Interviewer: The target is ribosome-binding factor A from Candidatus Nealsonbacteria.
Target sequence: MKNKILGLTRLLKEETGKIISGEIELPNRAVATITRASVSNDLKTARIFISVLGNKYQEEEIFRTLKACSGKIQHILNKRLRIKFVPKITFLKEKYMEEEMKMEELLEKLEEK
The starting binder, our first template: DEREEELEEAIEELKELYKQGRQEEREITRAHQKEIREAFAAVEEAKAEGDEKAVKALEKLYDNVSNKVDKARGAIYQALIELAELLLELQEQ
Structures and binding effects here are all computed, so however plausible they look, they remain predictions and not measurements. The first design carries E59->N + G74->A, both on the binder's second helix. How does it do?

Designer: It is predicted to bind much more weakly, so the template stays. In the template, the binder's E59 hydrogen-bonds to the target's N55 and packs against its Y57; N59 holds neither steadily. Nearby, D63 loses its hydrogen bonds to the backbone of K56 and Y57, and N67 loses its own to K56. Asparagine's shorter side chain may simply reach less far. A74, like G74, only brushes the target, but the two changes aren't separated.

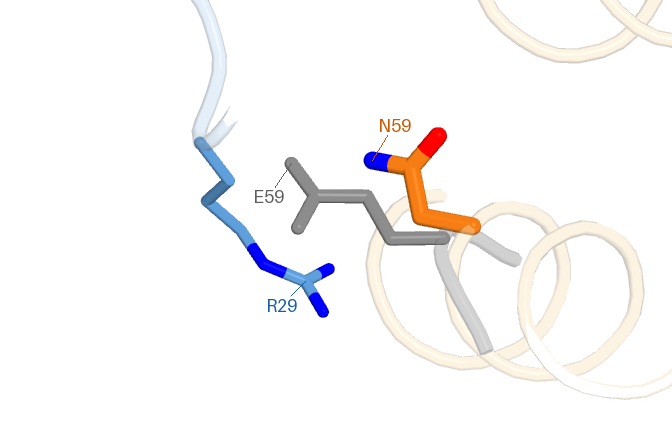
E59->N, with the old side chain in gray, the new one in orange and the target's R29 in blue. Each close-up shows one of several predicted models, with close polar atoms joined by dashes; the discussion ignores those that don't recur across predictions.

Interviewer: Next is L14->F + Y62->R, one change on each binder helix. What happens?

Designer: The modelled interaction gets much weaker, and neither change is kept. L14 packs on the target's M103 and L107, while Y62 lies against K56, Y57 and E60. The model gives no reliable placement for the new side chains, so their contacts can't be read. One likely problem is R62, which swaps an aromatic ring for a positive charge close to the target's K56. F14 may contribute too.

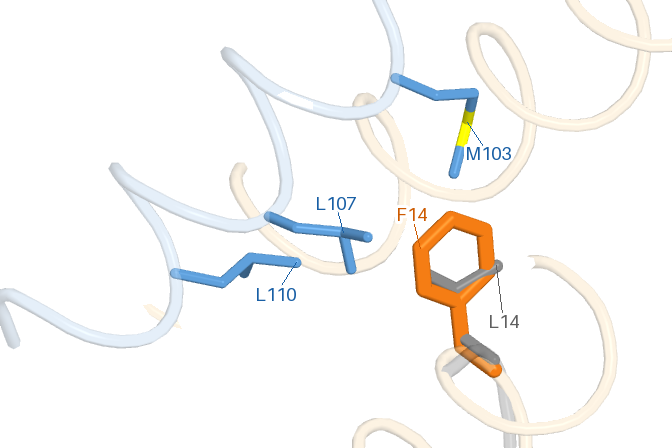
L14->F beside the target's M103, L107 and L110.

Interviewer: And D63->Q + L80->F, both on helix 2?

Designer: This design ranks lower, though not drastically, and the template is unchanged. D63's side chain hydrogen-bonds to the backbone of the target's K56 and Y57 and packs on N55 and K56. Q63 keeps only the K56 part of that. The binder's K47 also loses its hydrogen bond to Y57. Glutamine's extra length may fit this spot poorly. F80 still packs on M103, as L80 does, though its share in the result is unknown.

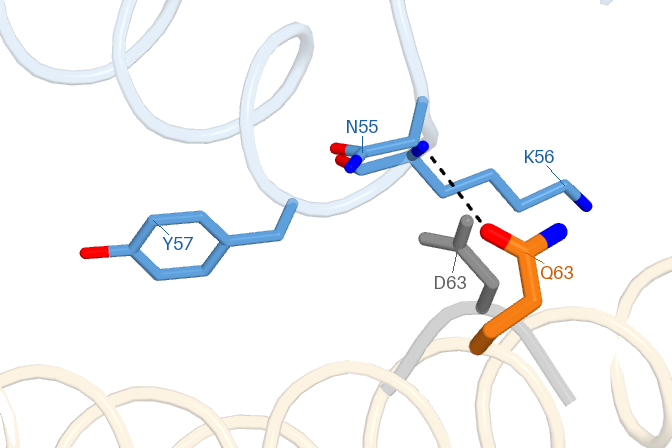
D63->Q near the target's N55, K56 and Y57.

Interviewer: Now two neighbors on helix 2 change together, R73->E + G74->R. What is the prediction?

Designer: The pair is predicted to bind more tightly, and both changes are carried into a new template. R73 has no steady contact and G74 barely meets E99. E73 forms a salt bridge with the target's K95 and also hydrogen-bonds to and packs on Y96; R74 pairs with E99 and packs on Y96. The binder's E25 now bridges to K95 as well. Opposite charges meeting at both positions probably help, enough to outweigh a few lost contacts, including E59's hydrogen bond to N55. Which change matters more is unknown.

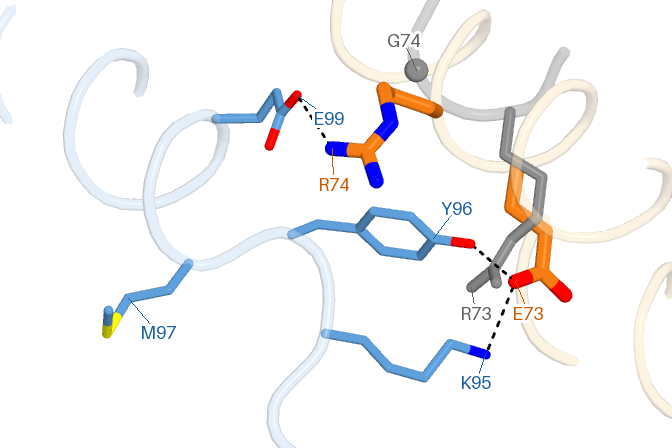
R73->E + G74->R around the target's K95, Y96, M97 and E99.

Interviewer: Position 63 comes up again, this time alone: D63->Y. Better or worse than the new template?

Designer: Worse: the change is expected to reduce affinity, and D63 stays. Y63 still hydrogen-bonds to the target's N55 and packs on N55 and Y57, but the hydrogen bonds to the backbone of K56 and Y57 are gone. The bulky ring probably suits this place less well than a small polar side chain. New contacts between the binder's Y77 and the target's E100 don't make up for it.

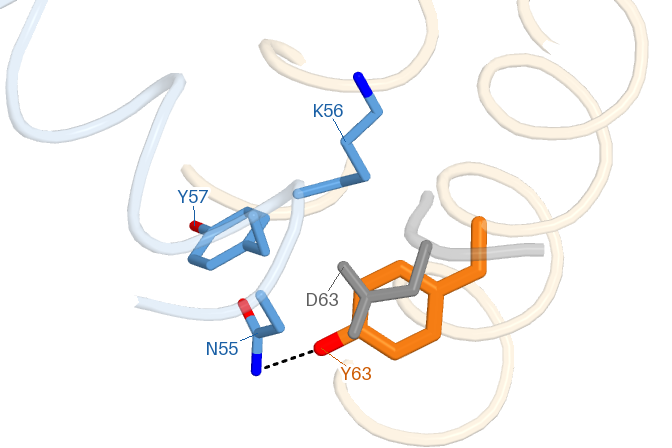
D63->Y beside the target's N55, K56 and Y57.

Interviewer: E25->D + A84->K touches both helices. Where does it land?

Designer: Far below the template, which is retained; this design is predicted to destabilize the complex strongly. E25 bridges to the target's K95 and packs on Y96, while A84 rests on M103 and L106. Neither new side chain has a trustworthy modelled position. A long, charged lysine facing those two greasy residues is a plausible cause, but the shortened acid at 25 could also matter.

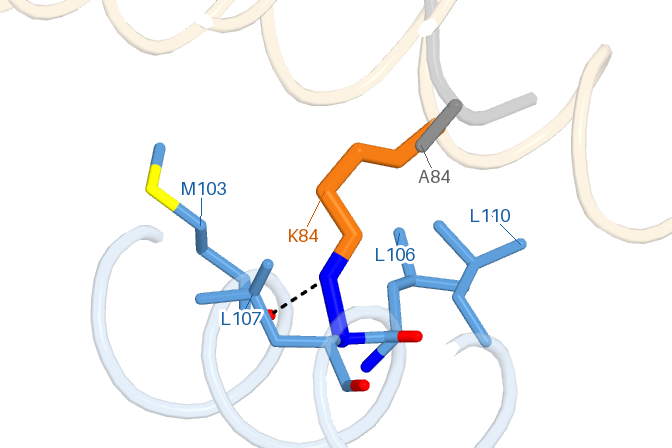
A84->K facing the target's M103, L106, L107 and L110.

Interviewer: What about I11->V on helix 1 with Q78->R on helix 2?

Designer: Predicted affinity is essentially unchanged, and the template keeps I11 and Q78. V11 packs on the target's L110 just as I11 does, which fits with both being greasy and similar in shape. Q78 gives up a hydrogen bond to E99, and R78 only grazes that residue, yet the loss has no visible cost in the prediction.

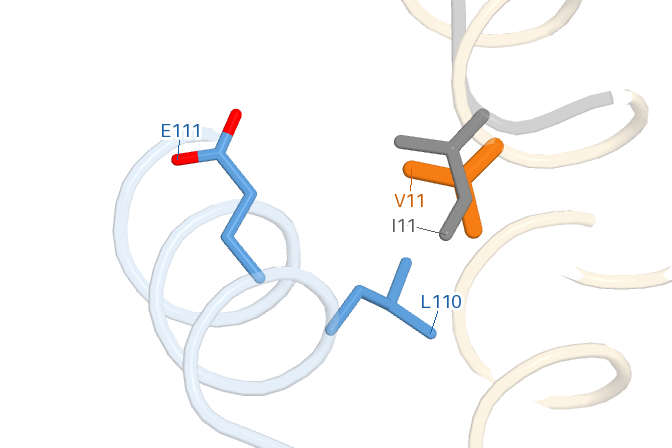
I11->V by the target's L110 and E111.

Interviewer: Y62->K + S66->P puts two changes one helical turn apart. How does that design rank?

Designer: Much lower, so neither is adopted. Y62's packing on the target's K56, Y57 and E60 disappears, and K62 finds no steady partner. The binder's F40 also loses its packing on E60 and R64. As with arginine at this position, a positive charge near K56 in place of a ring is a likely handicap. P66 still packs on K56, as S66 does, but its part in the drop can't be excluded.

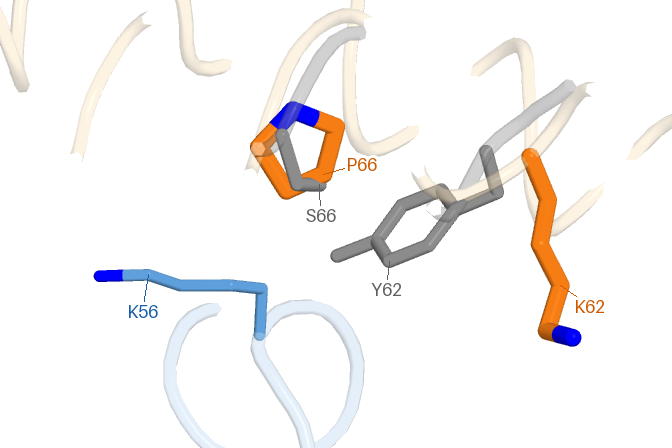
Y62->K + S66->P close to the target's K56.

Interviewer: E44->G is a single change on helix 1. Does it register?

Designer: Hardly: the design is predicted to bind about as well as the template, which stays as it is. E44 hydrogen-bonds to the target's Y57 but also sits near the like-charged E61. G44 touches nothing steadily. Losing the hydrogen bond may be offset by relief from that repulsion.

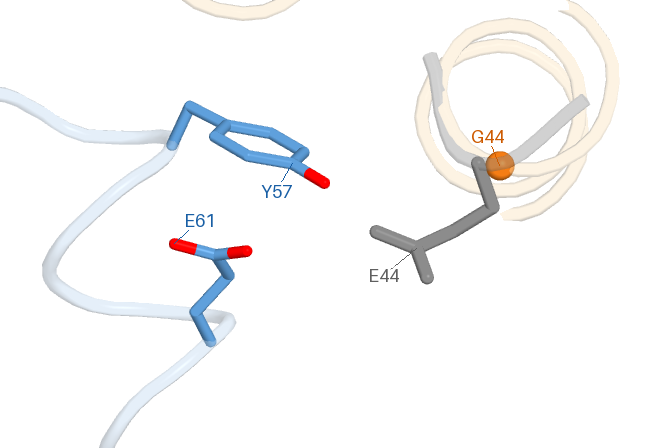
E44->G near the target's Y57 and E61.

Interviewer: K47->Y + Y62->W places a new aromatic side chain on each helix. What does the model say?

Designer: The complex is predicted to be strongly destabilized, and the template holds. W62 keeps Y62's packing on the target's K56, Y57 and E60 and adds a hydrogen bond to the backbone of K56. Y47 still packs on Y57, but K47's hydrogen bond to Y57 and salt bridge with E61 are lost. The missing positive charge opposite E61 is a reasonable suspect. The binder's E25 also loses its salt bridge with K95, and the pair leaves W62's own effect open.

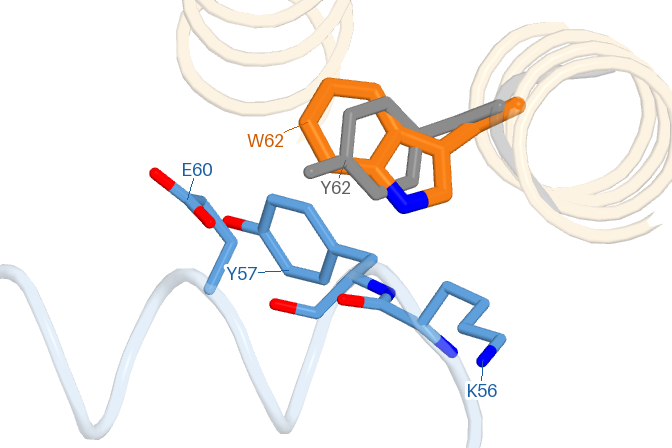
Y62->W against the target's K56, Y57 and E60.

Interviewer: K47 changes again in K47->V + A84->R. And this one?

Designer: Again the modelled interaction gets much weaker, and nothing is carried forward. No dependable placement emerges for either new side chain. V47 cannot replace K47's salt bridge with the target's E61, and R84 puts a long charged chain where A84 packs on M103 and L106. Either loss would fit the result, and the design doesn't tell them apart.

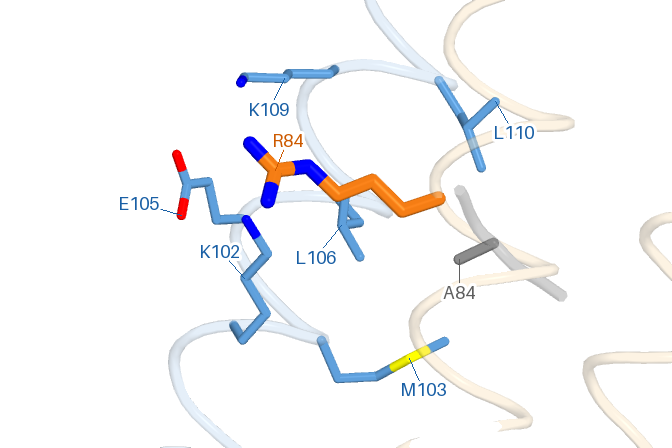
A84->R among the target's K102, M103, E105, L106, K109 and L110.

Interviewer: Back to position 63, with D63->N by itself.

Designer: This one ranks higher, and N63 joins E73 and R74 in the new template. N63 keeps the hydrogen bonds to the backbone of the target's K56 and Y57 and the packing on N55, but drops the hydrogen bond to N55's side chain. Asparagine is close to aspartate in size, which may be why the backbone contacts survive. The contacts don't show why it is predicted to beat aspartate.

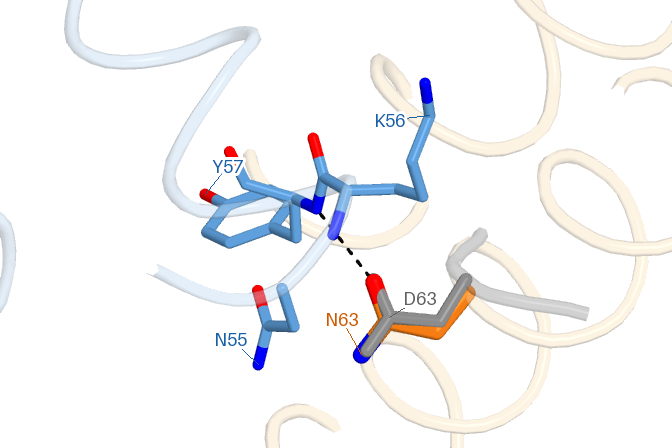
D63->N with the target's N55, K56 and Y57.

Interviewer: Near the start of helix 1 there is E5->K. Any effect?

Designer: None to speak of; predicted binding stays level and E5 remains. Neither side chain has a steady contact with the target, so reversing the charge here changes little.

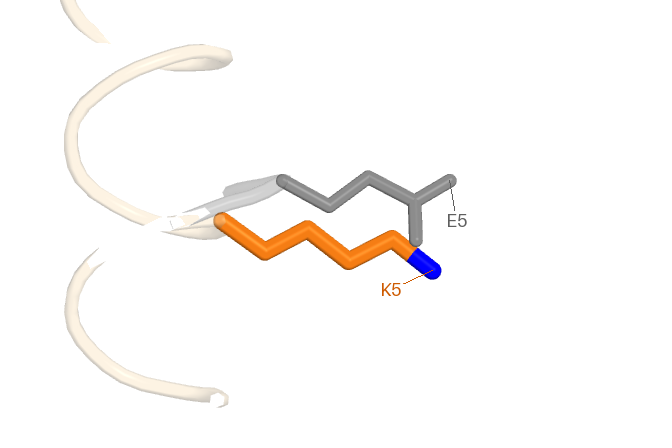
E5->K, with no target residue close enough to be drawn.

Interviewer: R37->D + Q91->K makes one change on each helix. What comes of it?

Designer: It ranks alongside the template, which is not replaced. D37 gains a salt bridge with the target's R64, where R37 has no steady contact. Q91 hydrogen-bonds to the backbone of L110 and packs on it; K91 does both and also reaches the backbone of K109 and E112. The binder's D70 loses a hydrogen bond to Y96, which might offset some of the gain.

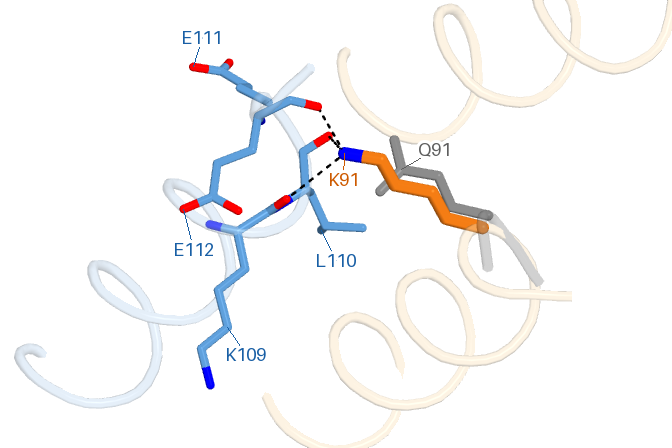
Q91->K beside the target's K109, L110, E111 and E112.

Interviewer: And L90->Y, toward the end of helix 2?

Designer: Predicted affinity barely moves, and L90 stays. Neither leucine nor tyrosine holds a steady contact with the target, so a neutral result is unsurprising.

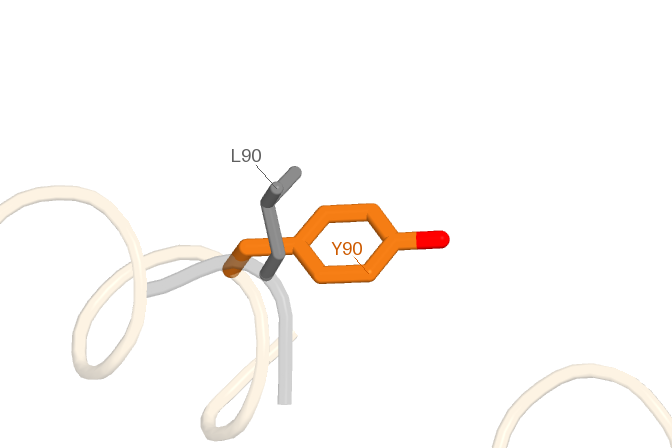
L90->Y, with no target residue near enough to be drawn.

Interviewer: Q91->K now appears without R37->D. Does that alter the picture?

Designer: No, the design is still predicted to match the template, and Q91 is retained. K91 makes the same added hydrogen bonds to the backbone of the target's K109 and E112 and keeps its hold on L110. More contacts, then, need not mean tighter predicted binding.

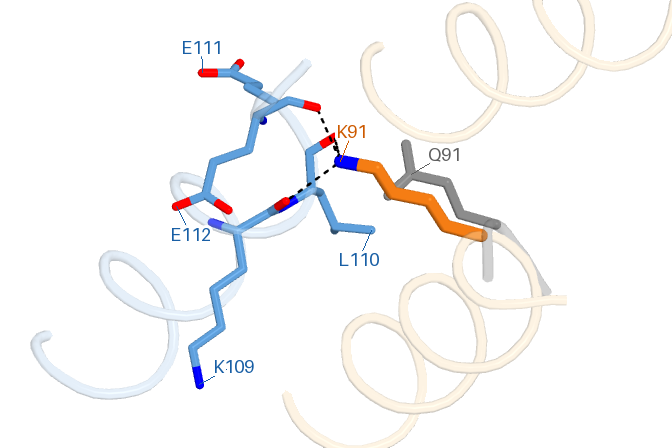
Q91->K, on its own, near the target's K109, L110, E111 and E112.

Interviewer: How does E5->R compare with the template?

Designer: It comes out level, leaving the template intact. R5, like E5, has no steady contact with the target, and the result matches that of lysine at this position.

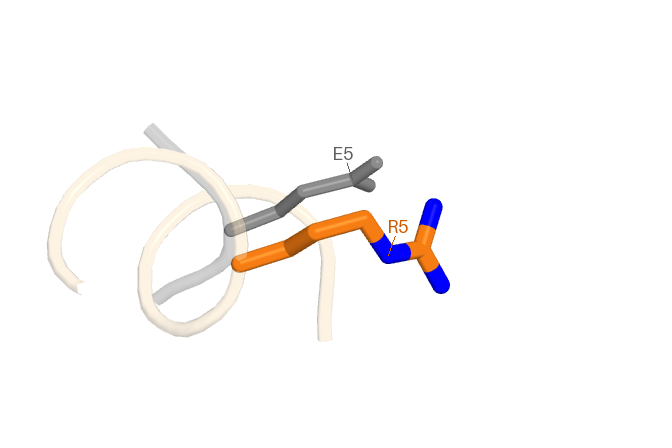
E5->R, with no target residue within drawing distance.

Interviewer: Which design stands as the overall best?

Designer: The template carrying D63->N + R73->E + G74->R, which is predicted to bind far more tightly than the starting design.
Final sequence: DEREEELEEAIEELKELYKQGRQEEREITRAHQKEIREAFAAVEEAKAEGDEKAVKALEKLYNNVSNKVDKAERAIYQALIELAELLLELQEQ

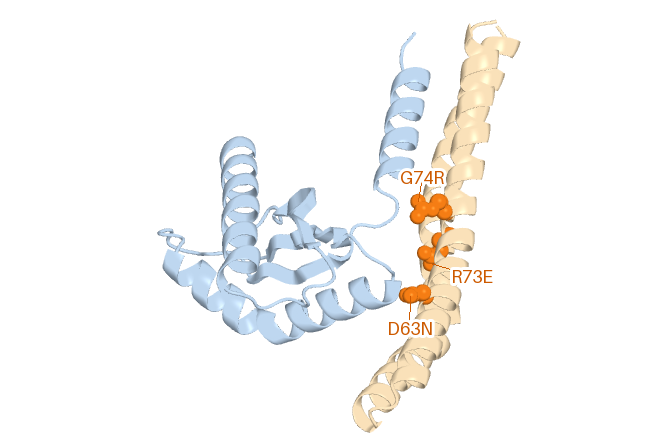
The whole final complex, with the target in pale blue, the binder in pale orange and the side chains that differ from the start as orange spheres.

Interviewer: So what does this target want from a binder?

Designer: The predictions favor three kinds of match. Around the target's K56 and Y57, position 63 wants a small polar side chain that reaches the backbone: asparagine ranks above aspartate, tyrosine does worse, and glutamine does worse in a pair. Position 62 seems to want tyrosine; lysine and arginine there coincide with large losses, though always beside another change, and tryptophan remains unresolved.

Next come the charges. E73 suits K95 and Y96, and R74 suits E99, though they are only seen together. K47 faces E61, and both designs that remove its charge fall sharply, each with a second change. E25, opposite K95, is best kept too, with the same caution.

Last is the greasy stretch of M103, L106, L107 and L110. It is met by I11, L14, L80, I81 and L88, with valine tolerated at 11. A84 is best kept small and uncharged, since both designs with a long positive chain there do far worse, again in pairs.

Positions 5 and 90 lie outside the steady contacts and look free to vary, while 44 and 91 tolerate the changes seen here. What to avoid, then, is positive charge beside K56, bulk at 63, long charged chains against the greasy stretch, and counting contacts as if each one added affinity.